Substitutions in a minibinder against a YCII-related protein

The target is a YCII-related domain-containing protein from Candidatus Lokiarchaeota archaeon.

Target sequence: MIQNKKYFIGIIKPIREDFISNPTEAENKIMSEHFEYLKKLLKKDELLLAGPAINKENPFGIIIIKASSLGHAKELLFNDPSVKAKIQKVIEFEPFHVSLLKKLKD

Starting design, an 83-residue minibinder: MPLSPKSQEALERVRAELRELKAAGIPAGYWWWFVMDLVDEFFDAAEADEGGAISEEEREEVKELAHEIIQEAQREVRAERQQ

Structure prediction before any mutation:
Amino acid sequence: MIQNKKYFIGIIKPIREDFISNPTEAENKIMSEHFEYLKKLLKKDELLLAGPAINKENPFGIIIIKASSLGHAKELLFNDPSVKAKIQKVIEFEPFHVSLLKKLKD
Amino acid sequence: MPLSPKSQEALERVRAELRELKAAGIPAGYWWWFVMDLVDEFFDAAEADEGGAISEEEREEVKELAHEIIQEAQREVRAERQQ
């Protein structure tokens, strides 16, 4: 039986404007923790997909969380090390329906 | 302890990836996504080979070295901007 889980989209942006072009070493360490955190969510079946939209002028990241409730999804998103350390901020958090998904070949 | 040949190859691929990312104009703040994806793919491929799994200790060492390589490349870009 397929468990009825829901999806939630989070959009995050760097707080410091110069971050994407000129990250500090301390910022890099926290972003490494951010990557490891997202991998843990993926292994727990709590993450559908995550990645940066590469853009010098308007950088943002997408995180699509899989969770059984809105409250849990919000907790997972805001527990992100980069959000807690105020390197990135959440600018959007909404329920999300996966209507179409193509299997990646490459 | 010296790294396995496969781990040494992975780090060479990390260096090559960083050169391409810089040449393509990808901002330095994104480099860790691409590099850590490469490192993870390496570990996954090694684990799939029978007898090819990389120890947890060596995995951590490779990750630390990859992170240092990223930081060194970023320091070079920072130094170029100050000139």

All structures and outcomes here are computed predictions, not laboratory measurements.

Is predicted binding preserved, improved or reduced following Y30R/R75K in the starting design? It is preserved. In the binder's second helix, Y30 lies against target I20, P52 and I54 and hydrogen-bonds to the backbone of A53 and N55. Arginine keeps that packing and bonds to the backbone of A53 and F60, plausibly because it also combines a long body with a hydrogen-donating tip. In the third helix, K75 loses the salt bridge to target E25, while binder I26 gains contact with target I54. The starting design remains the working design, the best so far and the basis for each comparison.

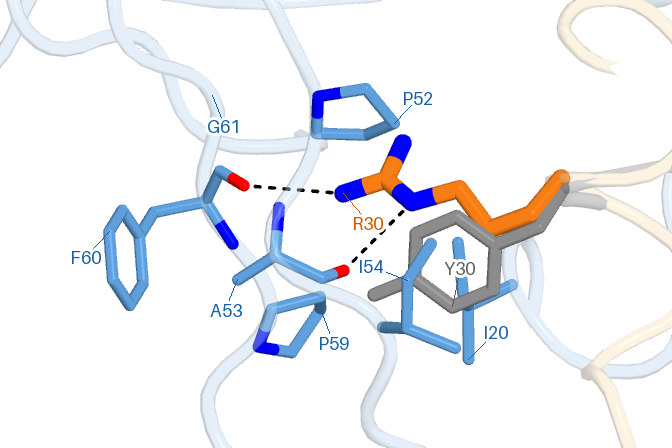
Y30R near target I20, P52, A53, I54 and F60, with the old side chain gray, the new one orange and target residues blue. These views use one predicted model apiece and draw its polar contacts as dashes; only those that persist from model to model count as bonds in the text.

Does F34Y/Q74Y strengthen predicted binding? No, it weakens it. Binder F34 rests on target I54, and binder Q74 hydrogen-bonds to target N28. The variant has no reliable modelled pose, so either a hydroxyl beside the nonpolar I54 or a bulky ring replacing the amide could be responsible.

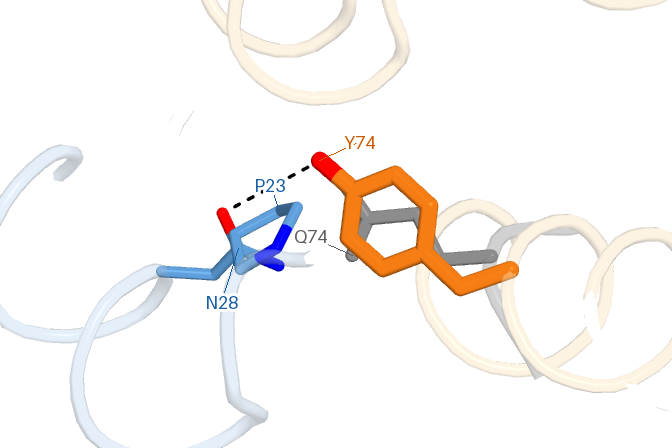
Q74Y beside target P23 and N28.

Following D37G/R78M, how does the binder compare with the working design? It is predicted to bind comparably. Binder position 37 only grazes target F35 before and after. In the third helix, methionine gives up R78's hydrogen bond to the backbone of target P23 but lies against N22 and P23. Binder R81 gains a hydrogen bond to target N22, which may compensate. Neither substitution is kept.

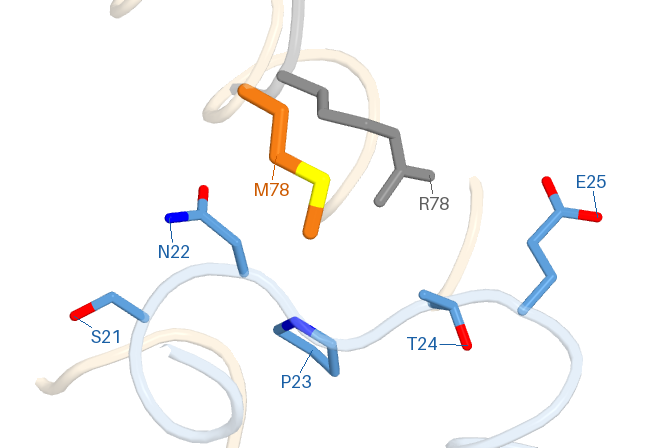
R78M alongside target residues S21 to E25.

Would I26M/P27E leave the binder binding any differently? No, essentially no differently in the prediction. In the loop before the binder's second helix, M26 makes fuller contact with target I54. E27 keeps proline's packing on target I20 and K56, adding a hydrogen bond to S21 and a salt bridge to K56. However, binder K63 loses its salt bridge to target E36. The added contacts bring no net gain, and the working design stands.

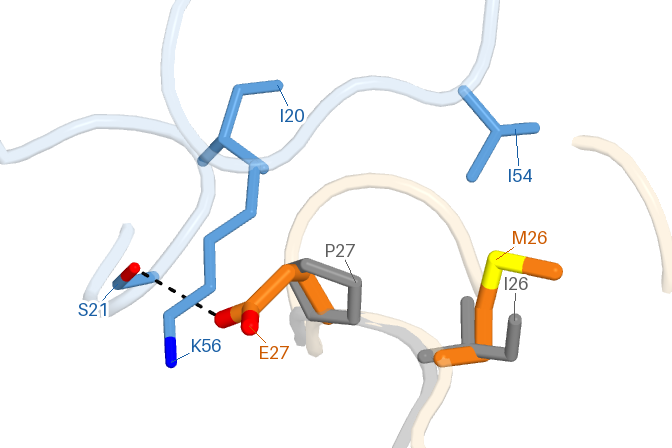
I26M/P27E with target I20, S21, I54 and K56.

Suppose P27D/K63R were introduced. What would happen to binding? It is predicted to weaken. P27 normally touches target I20 and K56, and K63, in the third helix, pairs with target E36. No dependable pose emerges for the variant. Aspartate may be too short to do what glutamate did at position 27, but the arginine could also be the cause.

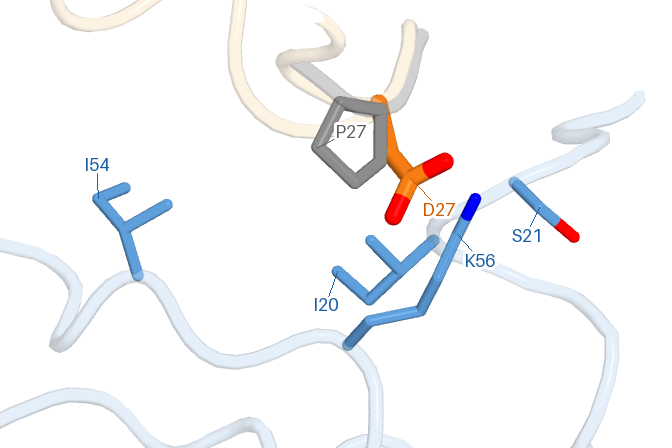
P27D near target I20, S21, I54 and K56.

Is predicted binding preserved, improved or reduced following Y30K/R75F? It is reduced, and the model cannot place the binder with confidence. Lysine lacks the flat surface that tyrosine and arginine can offer target I20, P52 and I54. Phenylalanine cannot form a salt bridge with target E25, although that bridge was lost without a net penalty in Y30R/R75K. This casts suspicion on position 30 without clearing the new ring at 75.

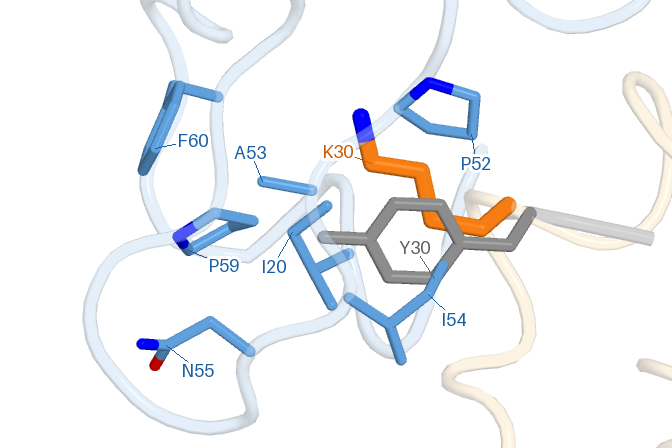
Y30K among target I20, P52, A53, I54 and N55.

Does W33S/M36R strengthen predicted binding? No, it gets weaker. In the binder's second helix, W33 covers target F35, L38, G51 and P52, and M36 also leans on F35. The variant's pose is uncertain, but a small polar residue and a charged one would both seem poor partners for this largely nonpolar surface.

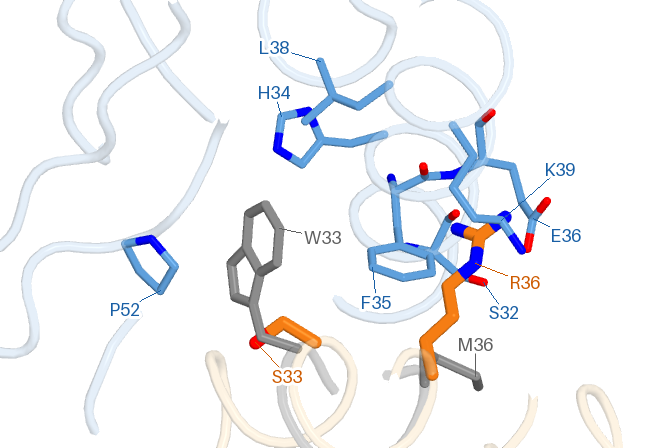
W33S/M36R laid onto the earlier design's pose, near target F35, E36, L38 and P52.

Following G25I/Y30M, how does the binder compare with the working design? It is predicted to bind worse, with no trustworthy pose. Methionine could pack on the target as Y30 does, but cannot donate side-chain hydrogen bonds to the backbone of A53 and N55. Binder G25 makes no lasting target contact, yet a branched replacement might strain its loop, so the cause stays open.

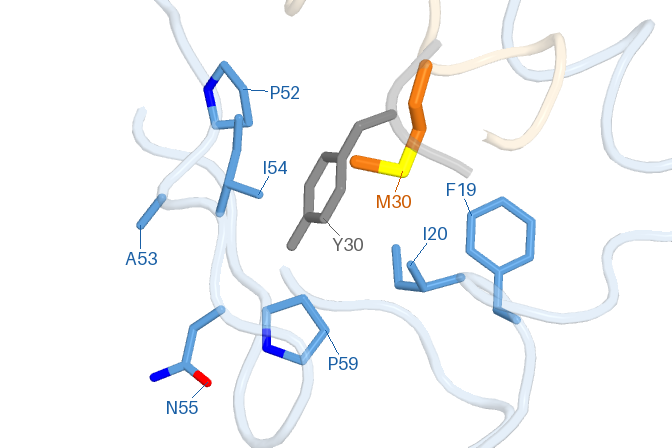
Y30M among target F19, I20, P52, I54 and N55.

Would M36F/K63H leave the binder binding any differently? No, predicted binding is about the same. Phenylalanine takes over methionine's contact with target F35, one nonpolar group for another. Histidine loses the salt bridge to target E36 and only brushes E36 and K39, while binder H67 picks up target K29. The bridge appears dispensable in this combination, and neither substitution is retained.

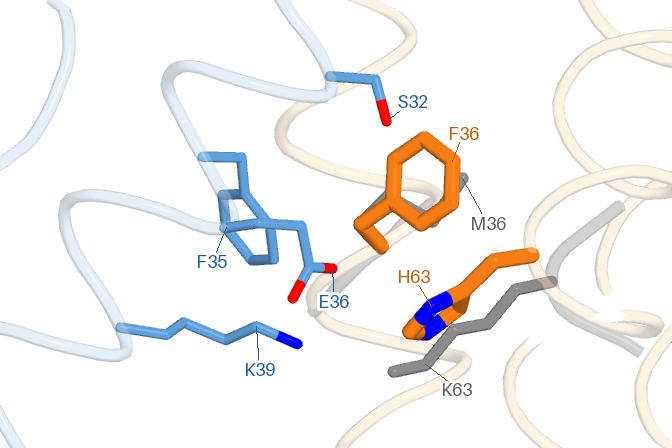
M36F/K63H with target S32, F35, E36 and K39.

Suppose D40S/Q71N were introduced. What would happen to binding? It is predicted to improve greatly. Binder D40 forms a salt bridge with target K39, whereas serine hydrogen-bonds to K39 and also packs on F35. Binder D44 now supplies the salt bridge, and binder M36 extends its contacts to target S32 and E36. In the third helix, N71 touches target E25 as glutamine did. Shorter side chains may let the helices settle more closely, though the two contributions cannot be separated. This becomes the working design.

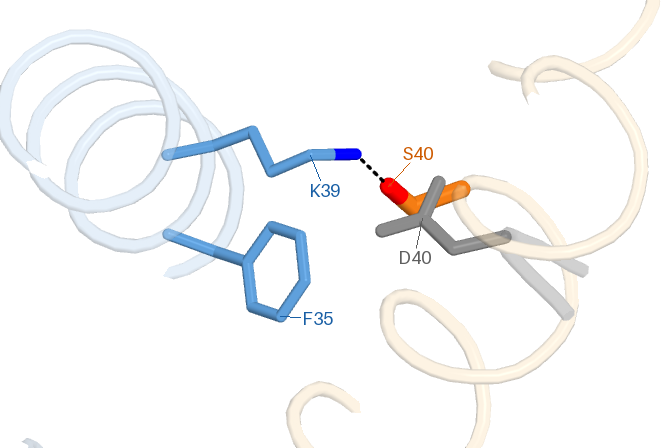
D40S beside target F35 and K39.

Is predicted binding preserved, improved or reduced following K63M/E64Q? It is reduced. In the working design, these third-helix neighbors form salt bridges, K63 with target E36 and E64 with target K29. M63 only skims target S32 and E36, and Q64 has no stable contact. Removing both charges together may explain the decline, since K63H was tolerated earlier with E64 still present.

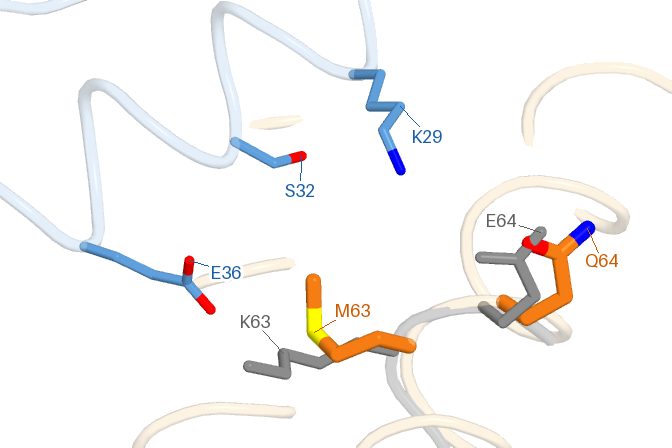
K63M/E64Q near target K29, S32 and E36.

Does W33M/M36Y strengthen predicted binding? No, it becomes much weaker. W33 spans target F35, L38, A50, G51 and P52, while methionine holds only P52. Tyrosine at binder position 36 keeps target S32 and F35 but loses E36. Binder Y30 also stops packing on target A53, although binder N71 gains a hydrogen bond to target N28. Poorer coverage of F35 from position 33 is a possible cause, as is the added hydroxyl at 36, where phenylalanine was tolerated.

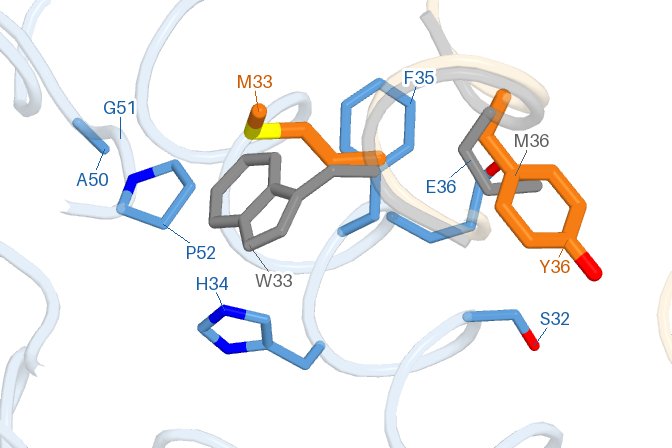
W33M/M36Y with target S32, F35, E36, A50, G51 and P52.

Following W33L/H67V, how does the binder compare with the working design? It is predicted to bind better. Leucine covers less than tryptophan but, unlike methionine, holds both target F35 and P52, suggesting that fit matters more than size. In the third helix, valine keeps H67's contact with target N28 while giving up K29 and the hydrogen bond to S32. Binder D37 now packs on target F35, and binder N71 hydrogen-bonds to target N28. Binder Y30's packing on target A53 and binder E64's salt bridge both disappear. Neither substitution can take the credit alone, and both enter the working design.

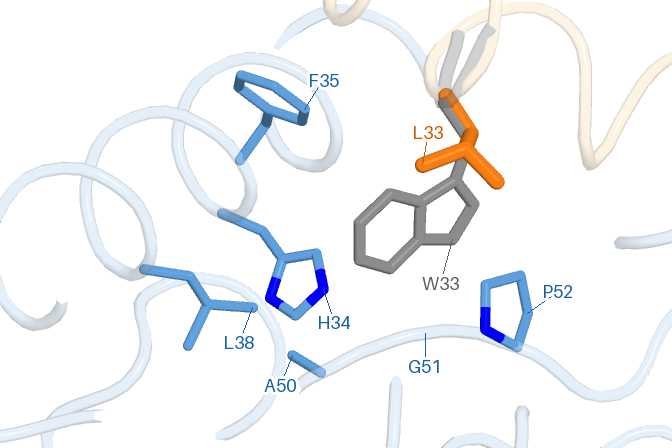
W33L near target F35, L38, A50, G51 and P52.

Would A28Y/G29R leave the binder binding any differently? Yes, it is predicted to bind far more weakly. At the start of the binder's second helix, A28 touches target P23, and G29 makes a backbone-to-backbone hydrogen bond with target I20. The variant yields no convincing pose. Such a bond needs the chains to approach closely, which large side chains here could prevent.

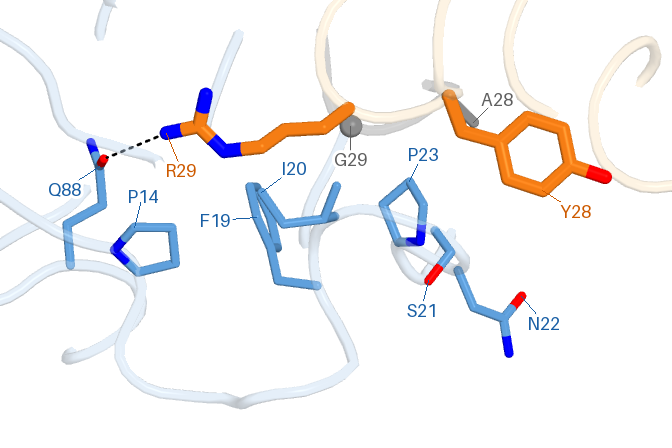
A28Y/G29R near target F19, I20, S21, N22 and P23.

Suppose G29A/Y30D were introduced. What would happen to binding? It is predicted to weaken sharply. Alanine preserves the backbone bond to target I20 and adds packing on F19 and I20. Aspartate retains only target I54, losing tyrosine's contacts with I20 and P52 and its hydrogen bonds to A53 and N55. The contacts point to position 30, where a short, negative side chain seems unable to cover the nonpolar patch or donate to the target's backbone.

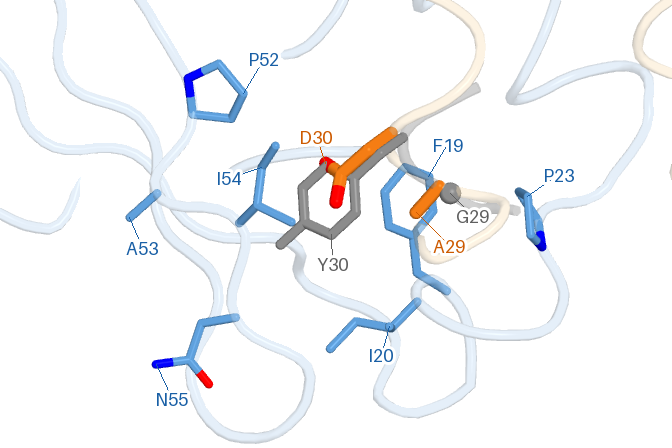
G29A/Y30D with target F19, I20, P52, A53, I54 and N55.

Is predicted binding preserved, improved or reduced following A28L/D37E? It is improved. Leucine packs on target P23 as alanine did, and its backbone hydrogen-bonds to target I20. Glutamate, like aspartate, lies against target F35, while binder Q74 loses its contacts with target P23. Both new side chains offer more carbon surface and generally suit a helix, which may help, but the contacts alone do not clearly explain the gain. The pair joins the working design.

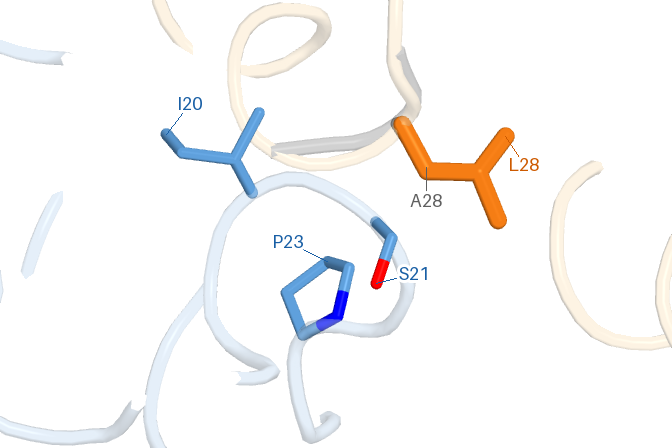
A28L beside target I20, S21 and P23.

Does N71Y/R78N strengthen predicted binding? No, binding gets weaker. In the third helix, tyrosine still touches target E25 but loses N71's hydrogen bond to target N28. Asparagine keeps R78's bond to target N22 but not the one to the backbone of P23. Binder R75 also loses its salt bridge to target E25, and relief of the like-charge approach between binder E68 and target E25 apparently fails to compensate. Since R78M was tolerated earlier, the ring at 71 or the combined losses may be responsible.

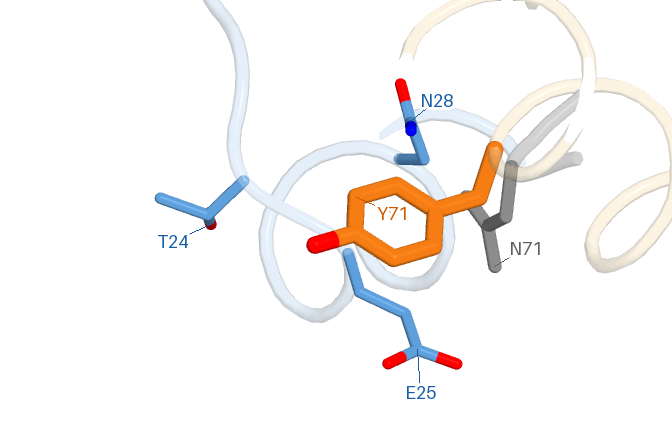
N71Y near target T24, E25 and N28.

Following K22A/A23R, how does the binder compare with the working design? Its predicted binding is comparable. Both positions lie in the binder's first helix and make no sustained target contact before or after, which fits the outcome. Binder E68 no longer sits close to target E25, with no evident benefit. The substitutions are set aside.

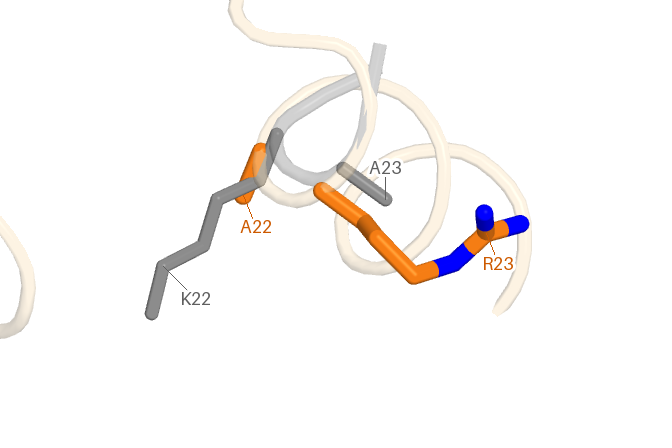
K22A/A23R, with no target residue close enough to be drawn.

Would E37L/Q74W leave the binder binding any differently? Yes, far more weakly in the prediction. Leucine keeps glutamate's contact with target F35. Tryptophan trades Q74's hydrogen bond to target N28 for packing on P23, T24 and N28. Meanwhile, binder L28 loses its backbone bond to target I20, and binder V67 leaves target N28. The ring may wedge the partners apart, which would also fit the result with Q74Y, although neither was tried alone.

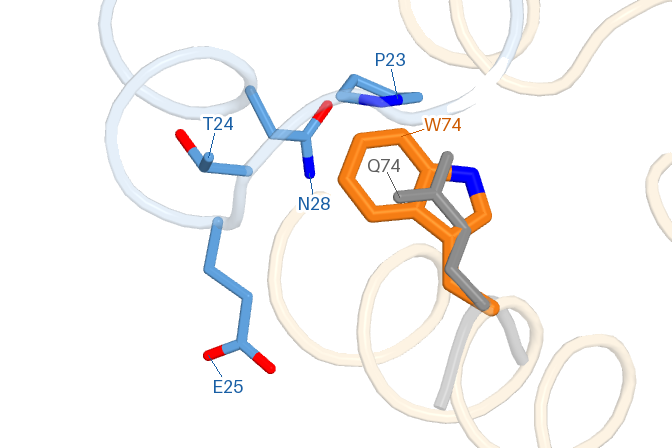
Q74W against target P23, T24, E25 and N28.

The best design overall carries A28L/W33L/D37E/D40S/H67V/Q71N. It is predicted to bind far better than the starting design, and its interface is modelled with confidence.

Final design: MPLSPKSQEALERVRAELRELKAAGIPLGYWWLFVMELVSEFFDAAEADEGGAISEEEREEVKELAVEIINEAQREVRAERQQ

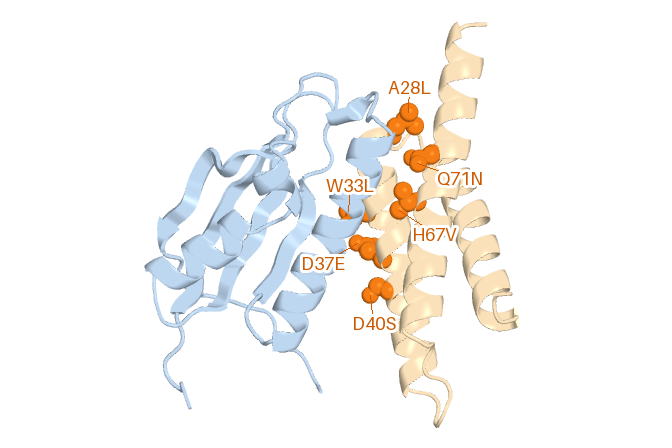
The final complex, with the target pale blue, the binder pale orange and side chains that differ from the start shown as orange spheres.

Against this target, the predictions favor a second helix that fits closely onto nonpolar surface. Binder L28 and G29 make backbone hydrogen bonds to target I20, with leucine covering P23 and a small residue the safer choice at 29. Position 30 appears to need a long side chain with a flat, hydrogen-donating end, tyrosine or possibly arginine, to cover target I20, P52 and I54 and reach the backbone around A53. Binder W32, L33, M36, E37 and S40 surround target F35, and binder F34 rests on target I54. Position 33 seems best served by a nonpolar residue touching both F35 and P52, position 36 by methionine or phenylalanine, and position 40 by a small polar residue beside target K39, which binder D44 pairs with.

Along the third helix, the predictions favor compact V67 and the amides N71 and Q74 around target N28. Binder K63 and R75 pair with target E36 and E25, and binder R78 bonds to target N22 and P23, though each was replaced in a design that held level.

The predictions discourage large side chains at binder positions 28 and 29 together, lysine, methionine or aspartate at 30, serine or methionine at 33, arginine or tyrosine at 36, aromatic rings at 71 or 74, and neutralizing 63 and 64 at once. Because every substitution was tried in a pair, these preferences remain inferences about individual positions.